# A nanobody on the helical face of a Nitrospirota adaptor protein

Target, an adaptor protein (or one domain of it) from unclassified Nitrospirota: MPTEITTTGTDTGLDARVIVFNCECHTYQQVIALFCQYIPGMTSSKAFELAWEIDHDGEAVVFAGPLKQAEEIAAKLAGGGLRVAVQ

Starting nanobody: QVKLQQSGGGLVQPGGSLRLSCAASESIDGMYVEGWYRQAPGNQRELVATIFISGRINYADSVKGRFTISRDNAKNTVYLQMNNLEPGDTAVYYCNLFVVRSPTSADDYWGQGTQVTVSS

The two are predicted to dock like this:
């Protein structure tokens, strides 16, 4: 699965969201490690919950905050091979 | 190796209550989520409720406010309290345990299923 980032939101003062989509390219342990490494305040327990949601719901919001920070996090997660969007 | 033994279920009138139980054969090492699913004839299996090791709980919209999931850690048992039952709740209910273990193992366990029938 190719790595890409899609940005579709506006910058009018609302929180930007980092969304990770399901792919068949990572184990749970790999996703948990990436989330814990790159998302501020992430715990392994929360990362597991998010990985489960991605696997079962197809996607999950893994971060919400200022657009610049969301873009930085998205770039790092995409560098690890995840399918990511900023909205 | 983990076995899930379900109990409870049966026939109940609309407005009635039932409590489902799902006992695991051993304590669980790992990050896990437990849940209840249901399947009515002709339909796909649908998620009803989940409870994570952290205690975080989610419900399907169709059961929110009427069903309660809980866990007794000492008994390795998860419960589904079903109140104000409706004919649309008629289904086979399955408990599920999903576990992520170090470093690469993930296991998915299912109970045998129990019939819940809501009819007047």
């Amino acid at each position: 699965m190719p790595t890409e980032i899609t940005t579709t939101g506006t910058d009018t003062g609302l929180d930007a969201r980092v969304i990770v989509f399901n792919c068949e390219c990572h184990t749970y342990q790999q996703v948990i490690a990436l989330f814990c490494q790159y998302i501020p305040g992430m715990t392994s327990s929360k990362a597991f919950e998010l990985a489960w949601e991605i696997d079962h719901d197809g996607e999950a919001v893994v971060f919400a905050g200022p657009l610049k920070q969301a873009e930085e996090i998205a770039a790092k997660l995409a560098g690890g091979g995840l399918r990511v969007a900023v909205q | 190796q983990v076995k899930l033994q379900q109990s409870g279920g049966g026939l109940v009138q609309p407005g009635g209550s039932l409590r489902l139980s799902c006992a695991a054969s051993e304590s669980i090492d790992g990050m896990y989520v437990e849940g209840w699913y249901r399947q009515a004839p002709g339909n796909q299996r649908e998620l009803v409720a989940t409870i994570f090791i952290s205690g975080r709980i989610n419900y399907a919209d169709s059961v929110k406010g009427r069903f309660t999931i809980s866990r007794d850690n000492a008994k390795n048992t998860v419960y589904l309290q079903m109140n104000n039952l409706e004919p649309g709740d008629t289904a086979v209910y399955y408990c599920n345990l999903f576990v992520v273990r170090s470093p690469t193992s993930a296991d998915d366990y299912w109970g045998q299923g129990t019939q819940v029938t809501v009819s007047s």

The site lay on target helices, where the aromatic residues Y28, F48 and W52 sat among polar ones such as Q29, S45, E49 and E53. Numbering runs sequentially along each chain, without an antibody scheme. Structures and effects on binding were all computed, not measured. Each design was compared with the template, the best design up to that point.

## The aromatic patch and its edges

The first design, F98→L/V100→A in CDR3, was predicted to be harmful. Binder F98 had lain against target Y28, F48 and W52, and V100 against Y28, Q29 and F48. The variant had no reliable binding pose, perhaps because two smaller side chains covered too little of these rings.

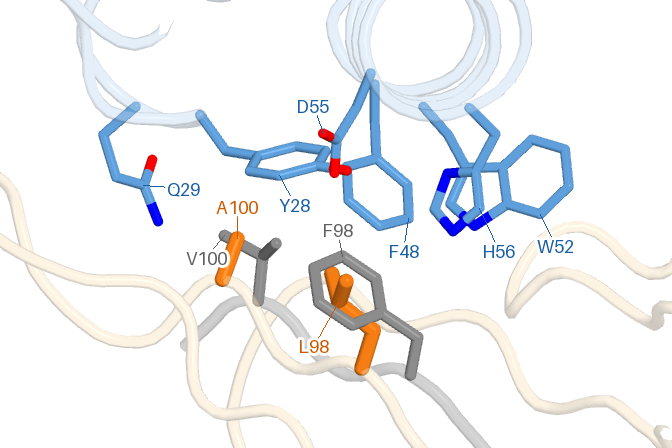
F98→L/V100→A near target Y28, Q29, F48 and W52, with old side chains gray, new ones orange and target residues blue. Each close-up shows one of several predicted models, with close polar atoms joined by dashes; some don't hold up in repeat predictions, and the text doesn't count them.

Y32→V/F52→S was predicted to be very harmful. Binder Y32 in CDR1 had only grazed target F48, but F52 in CDR2 had rested on F48, E49 and W52. A small, polar serine could hardly replace that surface, which may be why the complex could not be modelled with confidence.

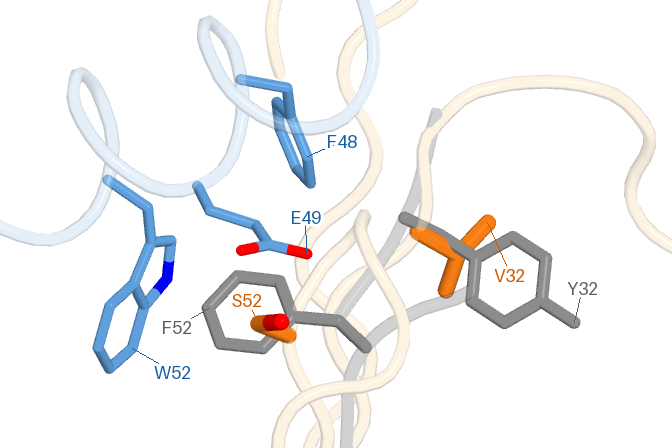
Y32→V/F52→S laid onto the earlier pose, beside target F48, E49 and W52.

The prediction for V100→I/A106→E was helpful. Isoleucine, one carbon larger than valine, kept the packing on target Y28 and F48, though not on Q29 in this model. Glutamate hydrogen-bonded to the Y28 backbone, whereas alanine had made no lasting contact. Either edit could have supplied the gain, and both entered the template.

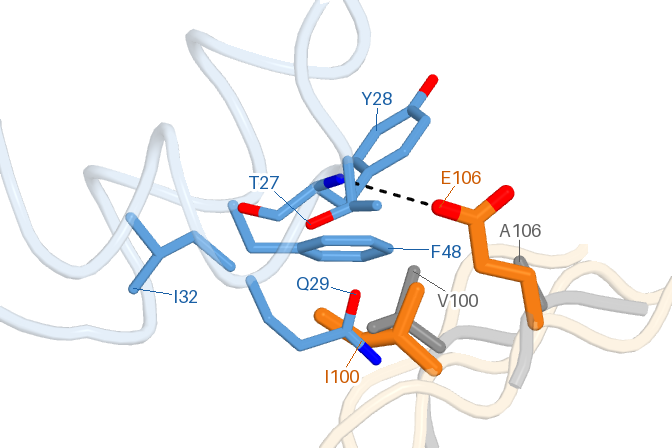
V100→I/A106→E beside target Y28, Q29 and F48.

F52→E/F98→L was predicted to be strongly harmful. It removed two binder rings from target F48 and left no dependable pose. Glutamate would also have brought a negative charge next to target E49.

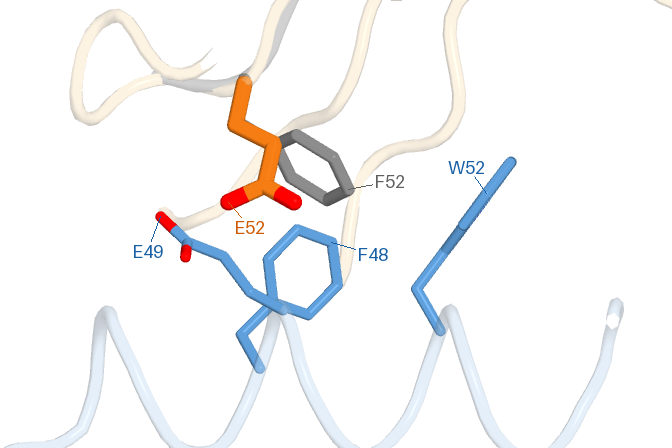
F52→E laid onto the earlier pose, facing target F48, E49 and W52.

For F52→V/S54→T/P103→S, the predicted effect was very harmful. Binder S54 had hydrogen-bonded to target E49, and P103 had only brushed Q29. Threonine kept a hydroxyl and valine kept position 52 nonpolar, yet no convincing pose emerged. Hydrophobicity without the breadth of a ring may have been insufficient.

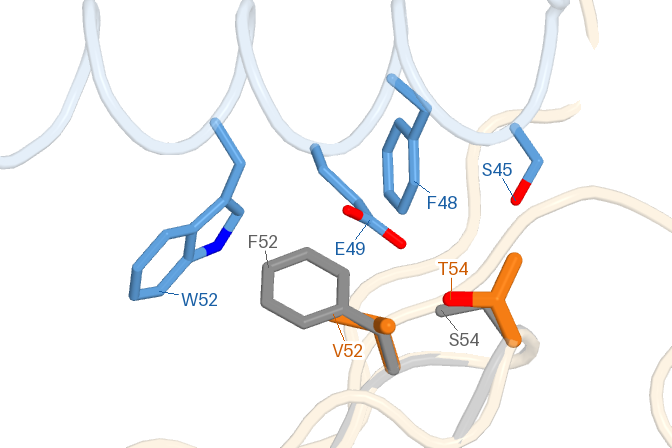
F52→V/S54→T laid onto the earlier pose, near target S45, F48, E49 and W52.

## Across the three loops

M31→L/I53→D was predicted to be helpful. In the template, binder M31 had packed on target S44 and F48, and leucine reached S45 as well. Aspartate hydrogen-bonded to the same serine, where isoleucine had lacked a steady partner. The pair apparently outweighed the loss of binder E106's bond to the Y28 backbone, and both edits were carried forward.

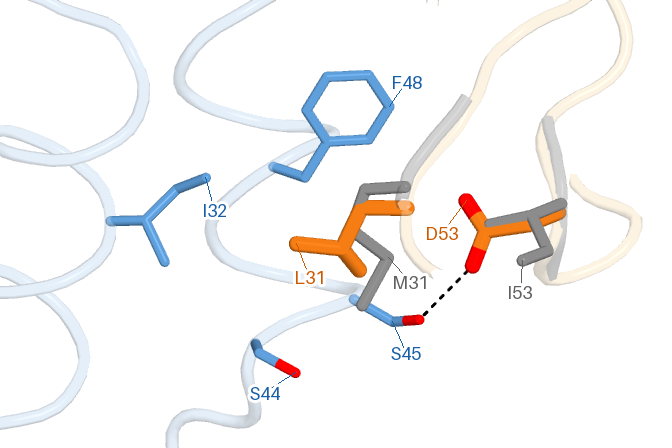
M31→L/I53→D beside target S44, S45 and F48.

V33→A/S105→R came out as very harmful in the prediction, with no trustworthy pose. Binder V33 had packed on target F48 and W52, and alanine would have left space there. S105 had a backbone hydrogen bond to target Q29, a contact that arginine could in principle preserve.

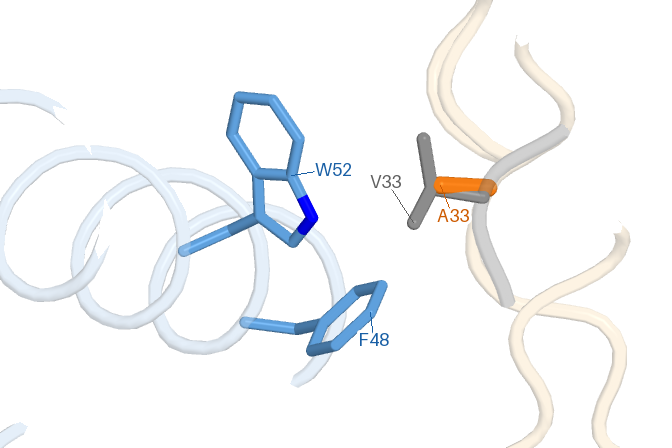
V33→A laid onto the earlier pose, next to target F48 and W52.

F52→D/I100→V was predicted to be severely harmful. Valine had supported a pose at position 100 in the starting nanobody, so suspicion fell on aspartate, which put a short acid in place of the ring against target F48, E49 and W52. The binder could no longer be placed reliably.

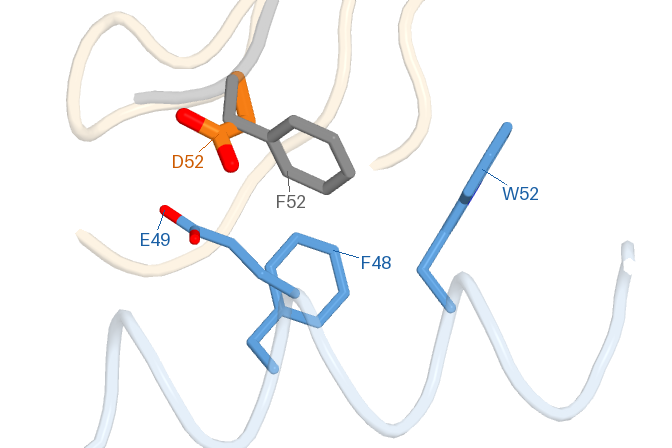
F52→D laid onto the earlier pose, facing target F48, E49 and W52.

The CDR3 design P103→A/S105→R/D108→N was predicted to be helpful and became the template. Its contacts did not explain why: A103 still skimmed target Q29, R105 kept the backbone bond to it, and position 108 remained without a steady partner. That R105 was accepted here suggested V33→A had caused the earlier loss of pose.

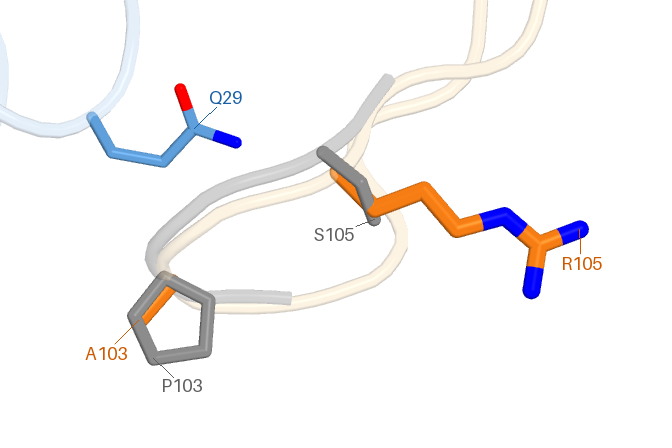
P103→A/S105→R beside target Q29.

## The polar side of CDR2

R56→K/A103→P was predicted to be harmless, bringing no real change, and the template stayed. Like arginine, binder K56 packed on target E49 and lay near the like charge of K46, but it lacked the salt bridge to E49. Proline touched Q29 as lightly as alanine. Neither the bridge nor the choice between alanine and proline seemed decisive.

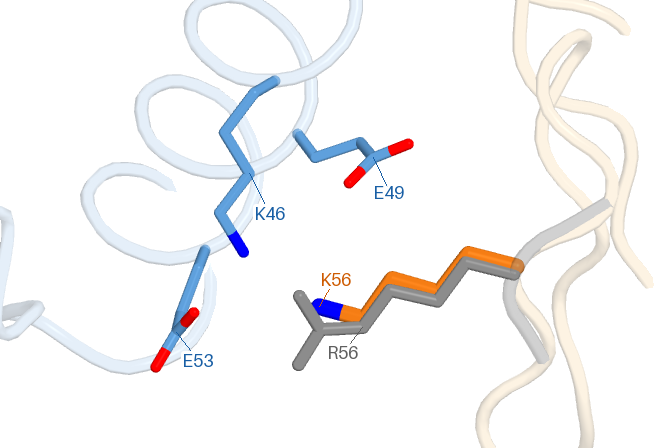
R56→K among target K46, E49 and E53.

D53→I/A103→P, by the same comparison, was predicted to be harmful. Isoleucine gave up the hydrogen bond to target S45 and scarcely met it, and a salt bridge gained between binder R56 and target E53 did not compensate. Since the proline had just been tolerated, losing the polar group at binder position 53 was the likelier cause.

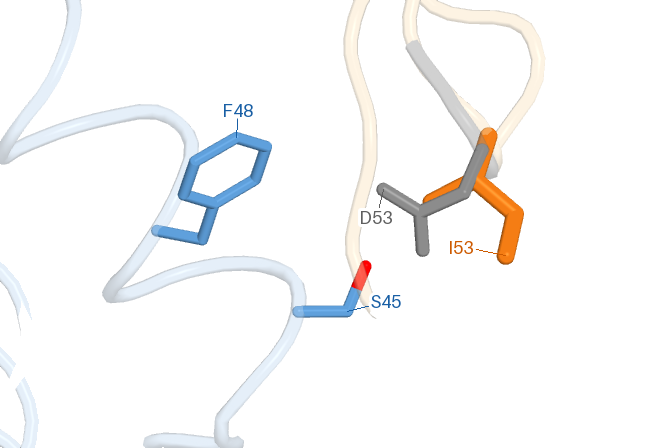
D53→I near target S45 and F48.

## Position 32 and its neighbours in CDR1 and CDR2

Y32→L/A103→G was predicted to be very harmful. Leucine grazed target F48 as tyrosine had, while glycine lost its faint contact with Q29. Binder S102, R105 and E106 also lost their hydrogen bonds to Q29. Glycine may have loosened CDR3, or Y32 may have supported the loops; the design could not separate these explanations.

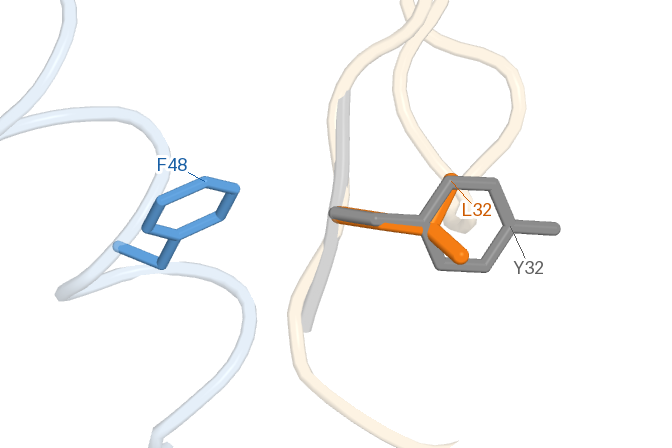
Y32→L beside target F48.

With Y32→D/V33→A/F52→A, the prediction was again very harmful. The two alanines stripped away side chains that had covered target F48 and W52, and aspartate added charge near F48. No credible pose remained.

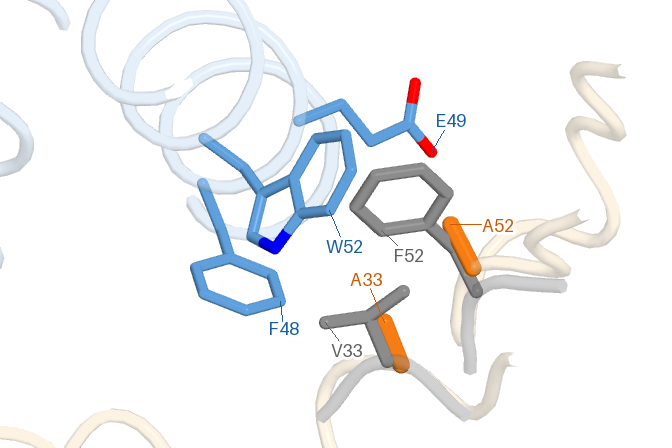
V33→A/F52→A laid onto the earlier pose, near target F48, E49 and W52.

Y32→R/F98→L was predicted to be harmful. Arginine remained at the fringe of target F48, and leucine still packed on Y28 and F48, so a ring at binder position 98 was not essential for a pose. Binder E106 lost its hydrogen bond to target Q29, possibly through a shift in CDR3.

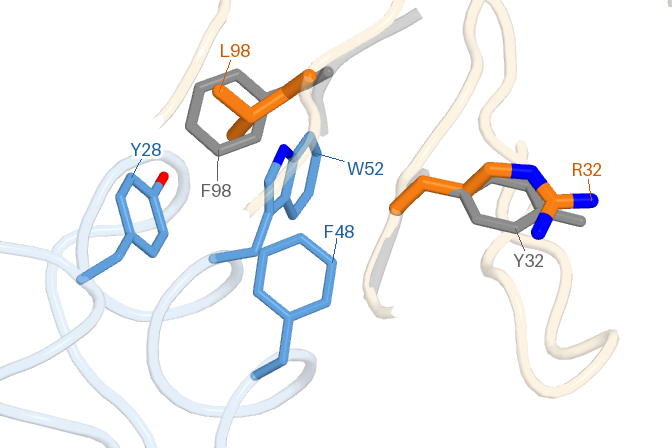
Y32→R/F98→L near target Y28, F48 and W52.

A strongly harmful effect was predicted for L31→W/S54→K, which had no well-defined pose. Tryptophan may have been too bulky for leucine's place against target S44, S45 and F48. Lysine replaced the serine bonded to target E49, and any attraction to that acid did not rescue the design.

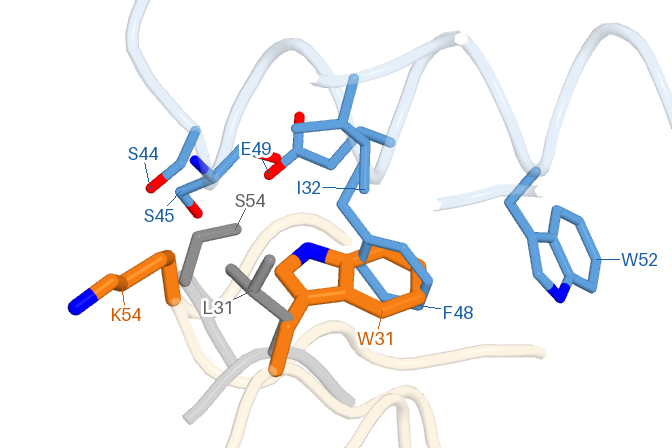
L31→W/S54→K laid onto the earlier pose, near target S44, S45, F48 and E49.

D53→N/S54→L was predicted to be harmless, about level with the template, which was retained. Asparagine kept the hydrogen bond to target S45, suggesting that binder position 53 needed polarity more than charge. Leucine traded serine's bond to E49 for packing on S45.

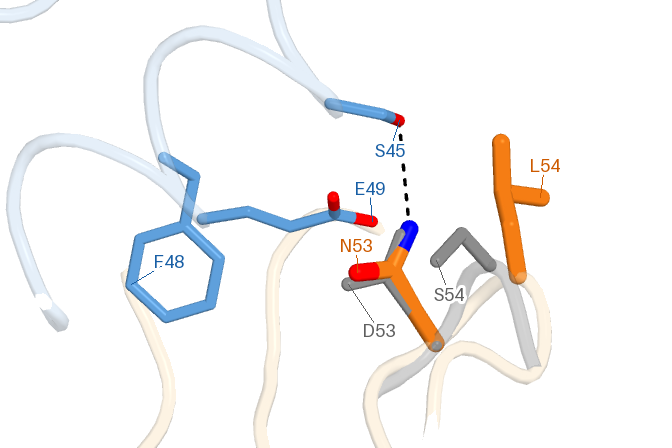
D53→N/S54→L beside target S45, F48 and E49.

Y32→F/S54→Y/A103→P was predicted to be very harmful. The contacts offered no explanation: binder Y54 packed on target S45 and E49 and still hydrogen-bonded to E49, while F32 and P103 kept their marginal contacts with F48 and Q29. The missing hydroxyl at 32 or the added bulk at 54 might have been responsible.

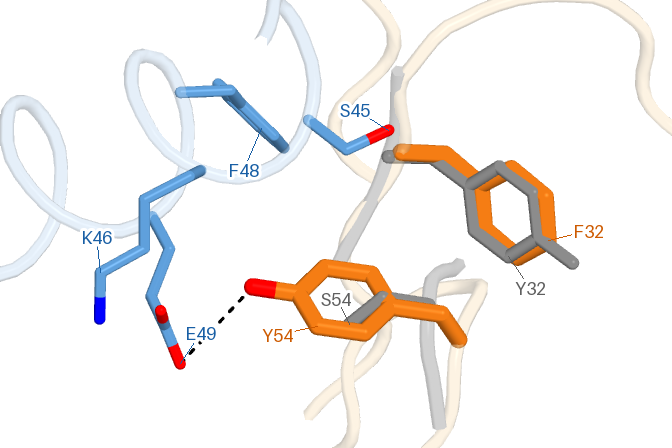
Y32→F/S54→Y near target S45, K46, F48 and E49.

## The assembled interface

The best design carried M31→L/I53→D/V100→I/P103→A/S105→R/A106→E/D108→N. It was predicted to bind far better than the starting nanobody, with a confidently modelled interface.

Final nanobody: QVKLQQSGGGLVQPGGSLRLSCAASESIDGLYVEGWYRQAPGNQRELVATIFDSGRINYADSVKGRFTISRDNAKNTVYLQMNNLEPGDTAVYYCNLFVIRSATREDNYWGQGTQVTVSS

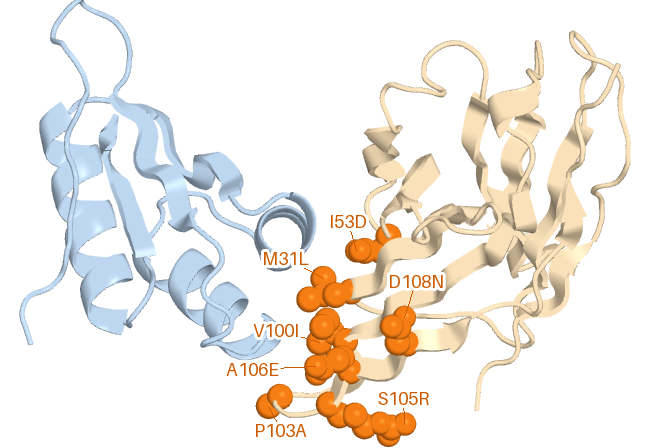
The final complex, with the target pale blue, the binder pale orange and side chains that differ from the start as orange spheres.

## What the target wants

The predictions favored a nonpolar cover over target Y28, F48 and W52, built from binder L31, V33, F52, F98 and I100, with L47 and T50 also against W52. Around it they favored a hydrogen-bonding aspartate or asparagine at binder position 53 for target S45, and a CDR3 that held target Q29 through backbone bonds at S102 and R105 and a hydrogen bond from E106. Near target E49 there was some latitude: serine or leucine at binder position 54 and arginine or lysine at 56 appeared in equally favored designs.

The predictions disfavored smaller or acidic replacements for binder F52, and designs that trimmed V33, F98 or position 100, put tryptophan at 31, lysine or tyrosine at 54, or glycine at 103. Every design that replaced binder Y32 also fared worse, despite its slight contact with the target. Because edits always came in groups, these preferences remained inferences, best supported for the aromatic ring at binder position 52.